# Designing a minibinder against a Micrococcales acetyltransferase

A tryptophan sits on a loop of the target, offering a broad aromatic face near a phenylalanine and a stretch of acidic side chains. The target is a GNAT superfamily N-acetyltransferase from Micrococcales, and the binder is an 86-residue helical miniprotein.

Target sequence: MPSATLIGDCATIAASRHAGASQFDYRPVTAQDVDGLAQAYLRAYPPGIAASNLDEARTEMLESFAGEFGTLLAGASLCAYHRDDLVGAILVVERSPWDPKLRCPFVIDLFVDPRWQGNGAGRVLLERSAGACLNEGHAQLALRVGEGTSPSASRIYASVGMVKIDPATL

Starting binder: MSKEEKELEQRIRRLAQKIRKVIRGFGGELDPDDFDISEEKKAELKELSKDIDFSKREFPYDEMDKEEKKDMAEKLEKIFKIIMNE

Predicted starting complex, target first:
């Protein structure tokens, strides 16, 4: 799949309503979620794409919290739980560190534990994150698709109105 | 293997993983033209990365001496700083 930057209006994304995910509890990520995040992160990507083992996954999550990939928007970076099981997460930073002409929040991670995929959690995480971004005064939300992006993820982004842009033309 | 060599290998592994996270969004290869940086920085990035295959998940640590590990860690740190606009 060729890489691309996608952008969407936070109001439009947040207004997209999807059934089937009401069984999960959604809340802002905290440092106490790091072990659950690491486990779900490690499972959600093909071997060697993100992390090779749990210690590496844990370290990457901690580095994301520390701002190594941009300053996290705490209210827009969410996890989904089913009881004590972390189901998935979305991590959003204030600005893309790679596309400085993008002047909106940027998703650096969106993943769902494969054991919970197909239940709508990824769509709801994106919708709720966009709502949080909107409540903080941001009109748009962007992300990049590339290596390892599934066709189902691409359909999610299209279904909530995200479209391709070329950040160099901004 | 010395404590210092173990620390160098860990540093290489962490730096390479951070770089792979970035390029995952750009098609899985490090292409200087994907980044909004000066032409001077693009040329530097190309030179630093010319002998590095980021598709490989581990470096051949058993075939590297301590100085080679140190050089790789420094090279990776420079690469990461360039792509993060630092």
């Amino acid at each position: 799949m060729p890489s691309a930057t996608l952008i969407g209006d936070c109001a439009t994304i947040a207004a997209s309503r999807h059934a089937g995910a009401s069984q999960f509890d959604y809340r802002p990520v905290t440092a106490q979620d790091v072990d659950g995040l690491a486990q779900a992160y490690l499972r959600a990507y093909p071997p060697g794409i993100a992390a090779s083992n749990l210690d590496e996954a844990r370290t990457e999550m901690l580095e994301s919290f520390a701002g190594e990939f941009g300053t996290l928007l705490a209210g827009a970076s969410l996890c989904a739980y089913h009881r004590d099981d972390l189901v998935g997460a979305i991590l959003v930073v204030e600005r893309s560190p790679w596309d400085p002409k993008l002047r909106c929040p940027f998703v650096i991670d969106l993943f769902v534990d494969p054991r919970w995929q197909g239940n709508g959690a990824g769509r709801v995480l994106l919708e709720r994150s966009a709502g949080a971004c909107l409540n903080e005064g941001h009109a748009q939300l962007a992300l990049r698709v590339g290596e390892g992006t599934s066709p189902s993820a691409s359909r999610i982004y299209a279904s909530v109105g995200m479209v391709k842009i070329d950040p160099a033309t901004l | 293997m010395s404590k210092e060599e173990k620390e160098l290998e860990q540093r290489i592994r962490r730096l390479a993983q951070k770089i792979r996270k970035v390029i995952r969004g750009f098609g899985g290869e490090l292409d200087p033209d994907d980044f909004d940086i000066s032409e001077e920085k693009k040329a530097e990035l190309k030179e630093l990365s010319k002998d590095i295959d980021f598709s490989k998940r581990e470096f051949p640590y058993d075939e590297m001496d301590k100085e080679e590990k140190k050089d790789m860690a420094e090279k990776l740190e420079k690469i990461f700083k360039i792509i993060m606009n630092e």

All structures and binding outcomes here come from computation, with nothing measured in a laboratory. Each mutant is compared with its parent, the best design up to that point. Mutations always refer to the binder.

## Helix 1 and the binder's R57 loop

What does F26→Y do in helix 1?

Prediction: The mutant ranks higher and becomes the parent. F26 packs against the target's W98 and R144. Tyrosine still rests on R144 and adds a hydrogen bond to the target's D99, so a ring with a polar tip seems to suit this spot.

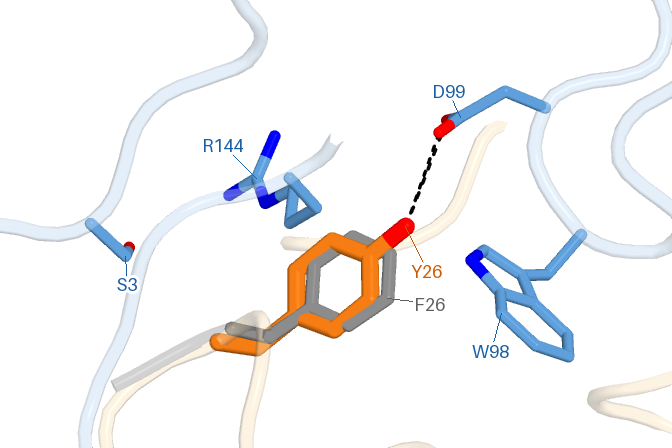
F26→Y, with the old side chain in gray, the new one in orange and the target's W98, D99 and R144 in blue. Here and below, any dashes link polar atoms that lie close in one sampled model; the text counts only contacts that most of the models share.

How does the binder fare with R24→T + R57→N?

Prediction: It ranks far lower, with no reliable bound arrangement. In the parent, R24 of helix 1 hydrogen-bonds to the target's Y41, lies against I49 and A50, and pairs with E60. The loop residue R57 reaches the target's G48, S52 and E56. Short, neutral replacements probably cannot span these gaps, though their separate effects are unknown.

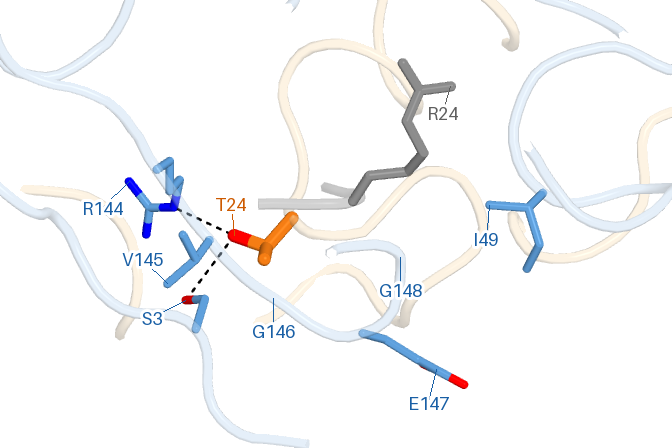
R24→T near the target's I49, R144 and E147.

What about K21→Y + R24→M, both in helix 1?

Prediction: This pair also ranks far lower, and its placement on the target is uncertain. The parent's K21 lies against the target's F69 and forms salt bridges with E60 and D109. Both replacements offer bulk without charge, which plausibly leaves this acidic patch short of partners.

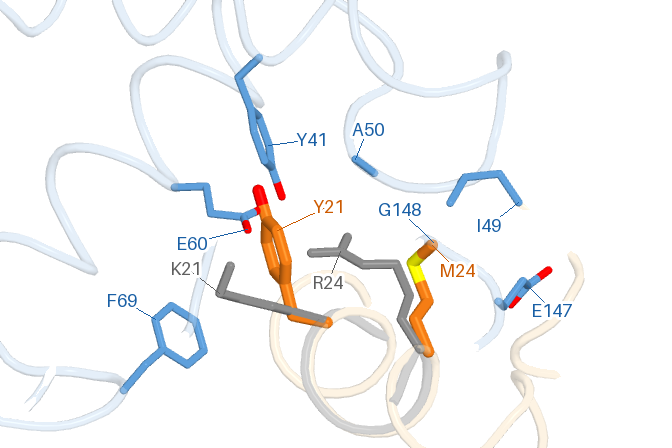
K21→Y + R24→M laid onto the parent's pose, near the target's Y41, I49, E60 and F69.

## Around the target's W98 and F69

What follows from V22→I + N85→H?

Prediction: The mutant ranks far higher, and both mutations are carried forward. In helix 1, isoleucine touches the target's W98 as valine does, with slightly more bulk. Near the binder's C-terminus, N85 hydrogen-bonds to the target's P97 backbone, whereas histidine packs against W98 and P100. Fuller coverage of this loop may explain the gain, but neither mutation can claim it alone.

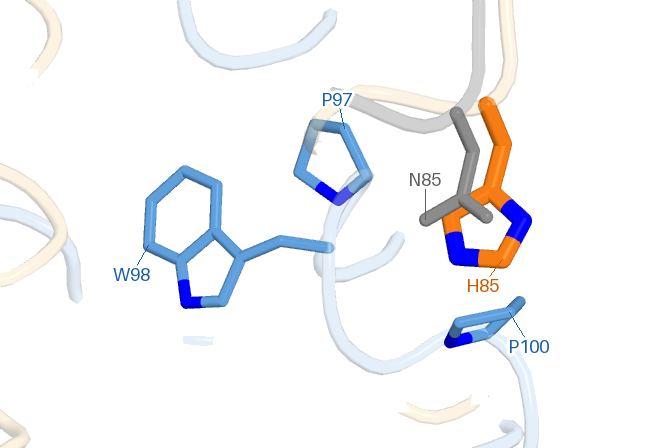
N85→H beside the target's P97, W98 and P100.

Where does K18→T + R57→K leave the design?

Prediction: Far lower in rank, without a dependable pose. K18 in helix 1 normally stretches along the target's E63 and F69 to pair with E68, and threonine lacks both the reach and the charge. Lysine at 57 keeps the charge but has fewer hydrogen-bond donors than arginine. Either change could be responsible.

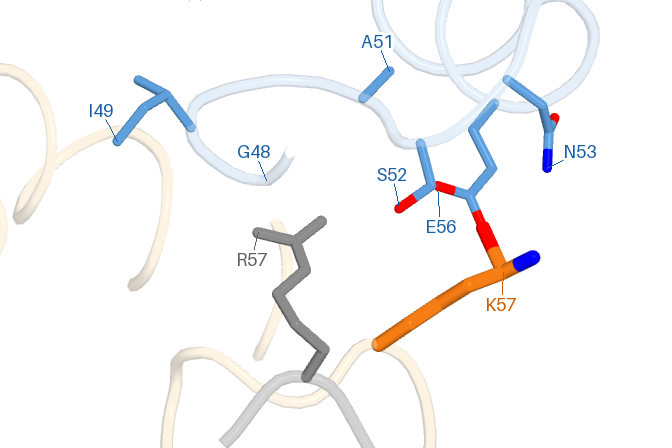
R57→K near the target's G48, S52 and E56.

What happens with M84→L in helix 3?

Prediction: This single mutation ranks far lower. Methionine nestles against the target's F69, P97 and W98, while leucine only grazes E68, P97 and W98. Both are hydrophobic, so shape is the likely issue: the longer, unbranched chain reaches where leucine cannot.

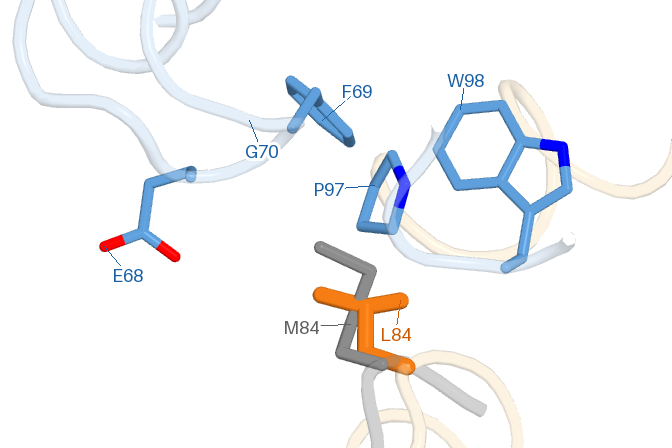
M84→L among the target's E68, F69, P97 and W98.

How does I83→E + H85→N compare with the parent?

Prediction: It ranks far lower. Position 83 in helix 3 only skims the target's P97 and W98 with either side chain. Asparagine at 85 gives up histidine's packing on W98 and P100. This fits a useful role for the histidine ring, although the new charge at 83 may also cost something.

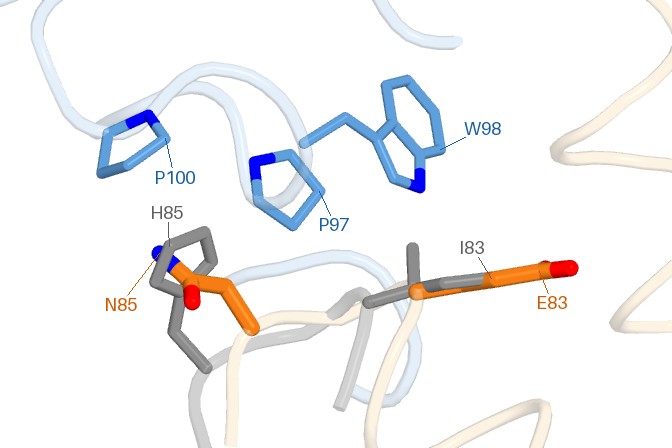
I83→E + H85→N beside the target's P97, W98 and P100.

What is the effect of E5→D + Y26→F in helix 1?

Prediction: The mutant falls far lower in the ranking. Position 5 has no lasting contact with the target in either form. Phenylalanine at 26 stays on the target's R144 but loses the D99 hydrogen bond and the W98 contact. That agrees with the earlier preference for tyrosine, though E5→D could contribute.

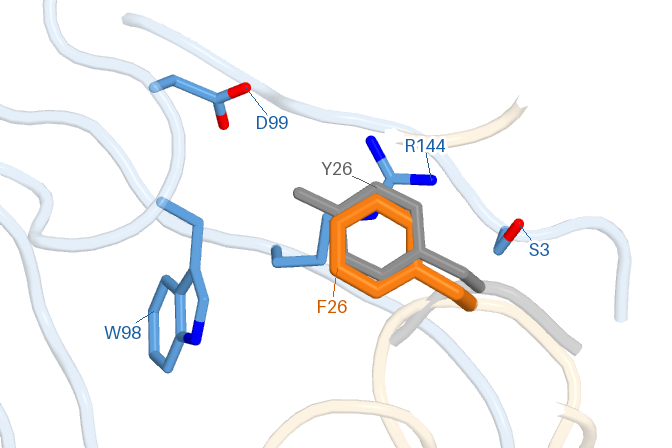
Y26→F near the target's W98, D99 and R144.

## The polar side of the interface

What comes of R14→K + I83→L?

Prediction: The pair ranks lower. In helix 1, lysine keeps arginine's contact with the target's T59 but loses the salt bridge to E63, perhaps through shorter reach. L83 remains as marginal to the interface as I83. The lost bridge is a plausible cause, though it is not tested alone.

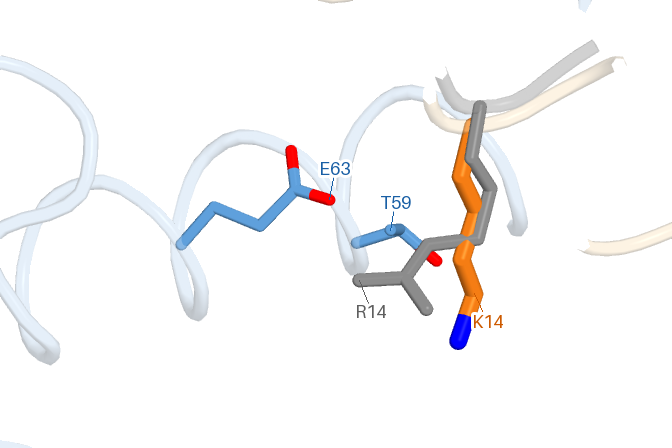
R14→K beside the target's T59 and E63.

And R57→N + M84→R?

Prediction: The result ranks far lower. N57 just brushes the target's G48 and S52, losing arginine's hydrogen bonds and its salt bridge to E56. R84 bonds to the target's backbone at G67 and E68 in place of packing on F69, P97 and W98. These new polar contacts apparently do not repay the combined losses.

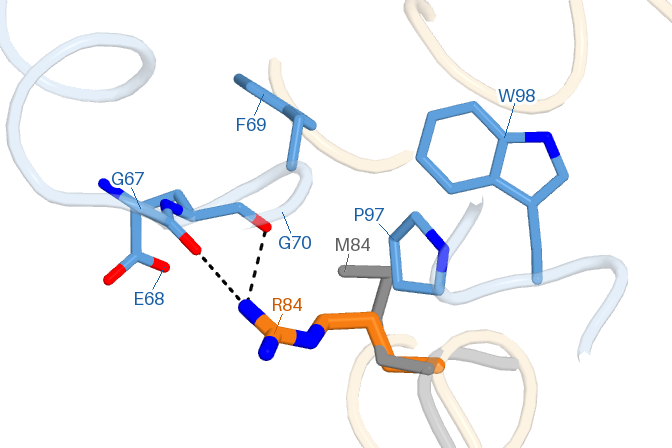
M84→R near the target's G67, E68, F69 and W98.

What does R24→K do on its own?

Prediction: It ranks far lower despite keeping the charge. Lysine retains the hydrogen bond to the target's Y41, the contact with I49 and the backbone bond to E147, but no longer packs on A50 or E147. Arginine's broad, flat tip seems to matter, consistent with the threonine and methionine mutants.

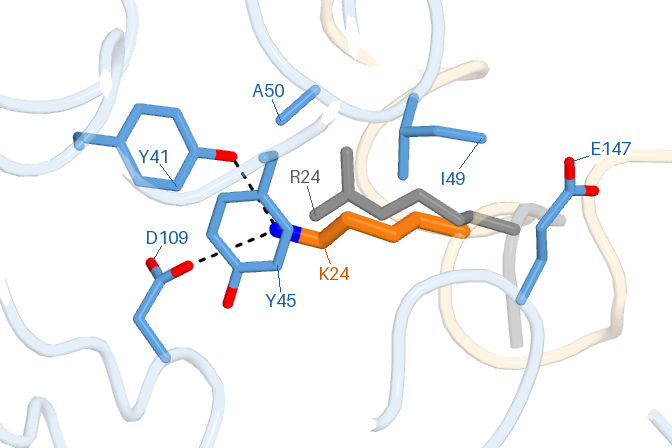
R24→K among the target's Y41, I49, A50 and E147.

## The end of helix 1 and the following loop

How does I23→L + G28→L turn out?

Prediction: It ranks higher, and both mutations join the parent. Position 23 in helix 1 makes no sustained target contact either way. In the loop, G28 hardly meets the target's E147, whereas leucine packs against it. The binder's R20 and G25 also gain hydrogen bonds to the target's G48 backbone and S3, respectively. The added packing may help, but so might an internal effect of L23.

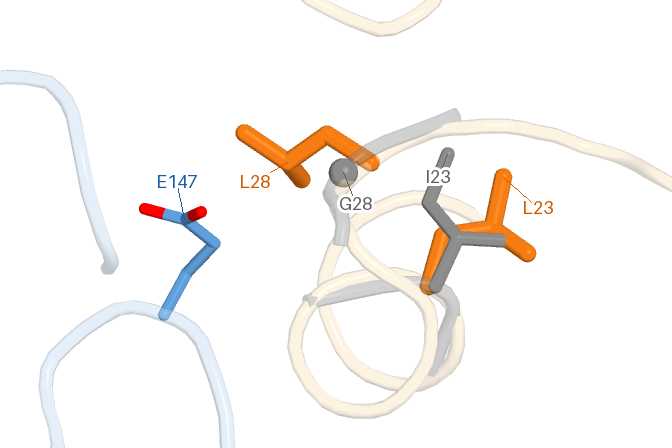
I23→L + G28→L, with the target's E147.

What about R13→E + L28→K?

Prediction: This mutant ranks far lower. R13 in helix 1 lightly touches the target's E56, and glutamate loses that contact while bringing a like charge nearby. K28 still packs on the target's E147 but forms no salt bridge with it. Repulsion at 13 is possible, but the contacts do not clearly explain so large a drop.

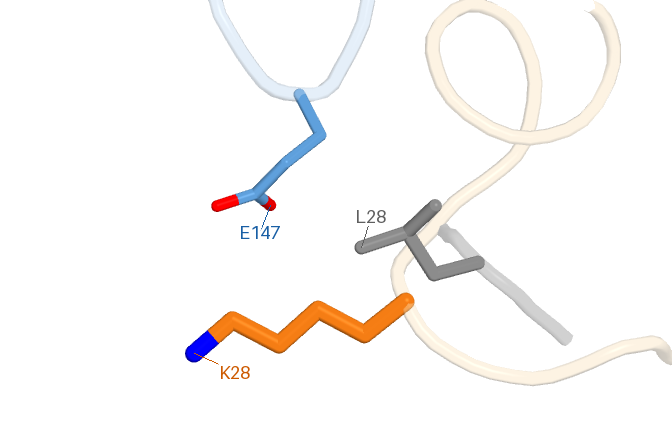
L28→K beside the target's E147.

How does the design respond to R20→E + K21→R in helix 1?

Prediction: It ranks far lower. E20 loses arginine's hydrogen bond to the target's G48 backbone. R21 keeps the D109 salt bridge and trades the one with E60 for hydrogen bonds to the E60 backbone and S64. Elsewhere, the binder's M84 loses contact with the target's F69. Charge reversal near an acidic surface, or rearrangement around the larger arginine, could be the cause.

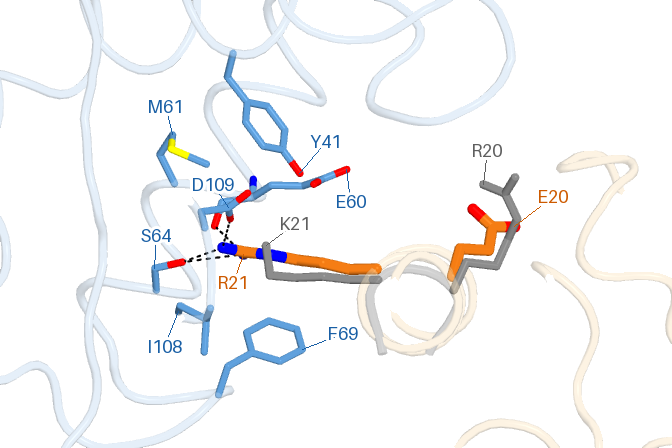
R20→E + K21→R near the target's E60, S64, F69 and D109.

What does D36→E change in the binder's loop?

Prediction: The mutant ranks about level with the parent and is not kept. Aspartate already touches the target's K101, and the longer glutamate adds a salt bridge. Water may compete with such a pair, leaving little net gain.

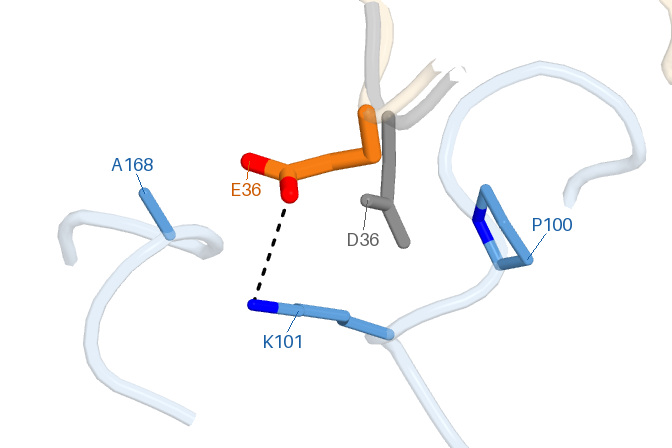
D36→E near the target's P100 and K101.

## The resulting interface

The best design carries V22→I + I23→L + F26→Y + G28→L + N85→H. It ranks far higher than the start, and its predicted interface is confident.

Final binder: MSKEEKELEQRIRRLAQKIRKILRGYGLELDPDDFDISEEKKAELKELSKDIDFSKREFPYDEMDKEEKKDMAEKLEKIFKIIMHE

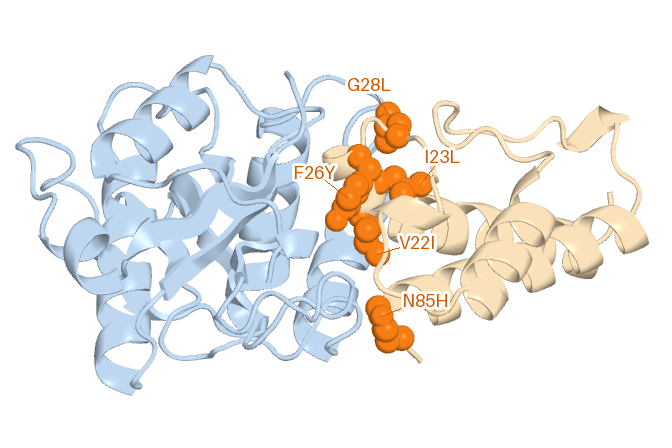
The final complex, with the target in pale blue, the binder in pale orange and side chains that differ from the start as orange spheres.

The predictions favor close packing around the target's F69, P97, W98 and P100, supplied by the binder's I22, F80, M84 and H85. Position 84 does best with flexible, hydrophobic methionine. Tyrosine is preferred at 26, against the target's R144, although its D99 hydrogen bond does not persist in the final model. Leucine at 28 covers the target's E147.

Along the polar side, the predictions favor long, basic side chains: K18 toward the target's E68, K21 toward E60 and D109, and R24 against Y41, I49, A50 and E147. Arginine is specifically preferred at 24. The case for keeping K18, K21 and the arginines at 14, 20 and 57 rests on paired mutations and is less certain.

The changes to avoid, by these predictions, are shortening or neutralizing those basic residues, adding acids at 13 or 20, and assuming that lysine can stand in for arginine or leucine for methionine.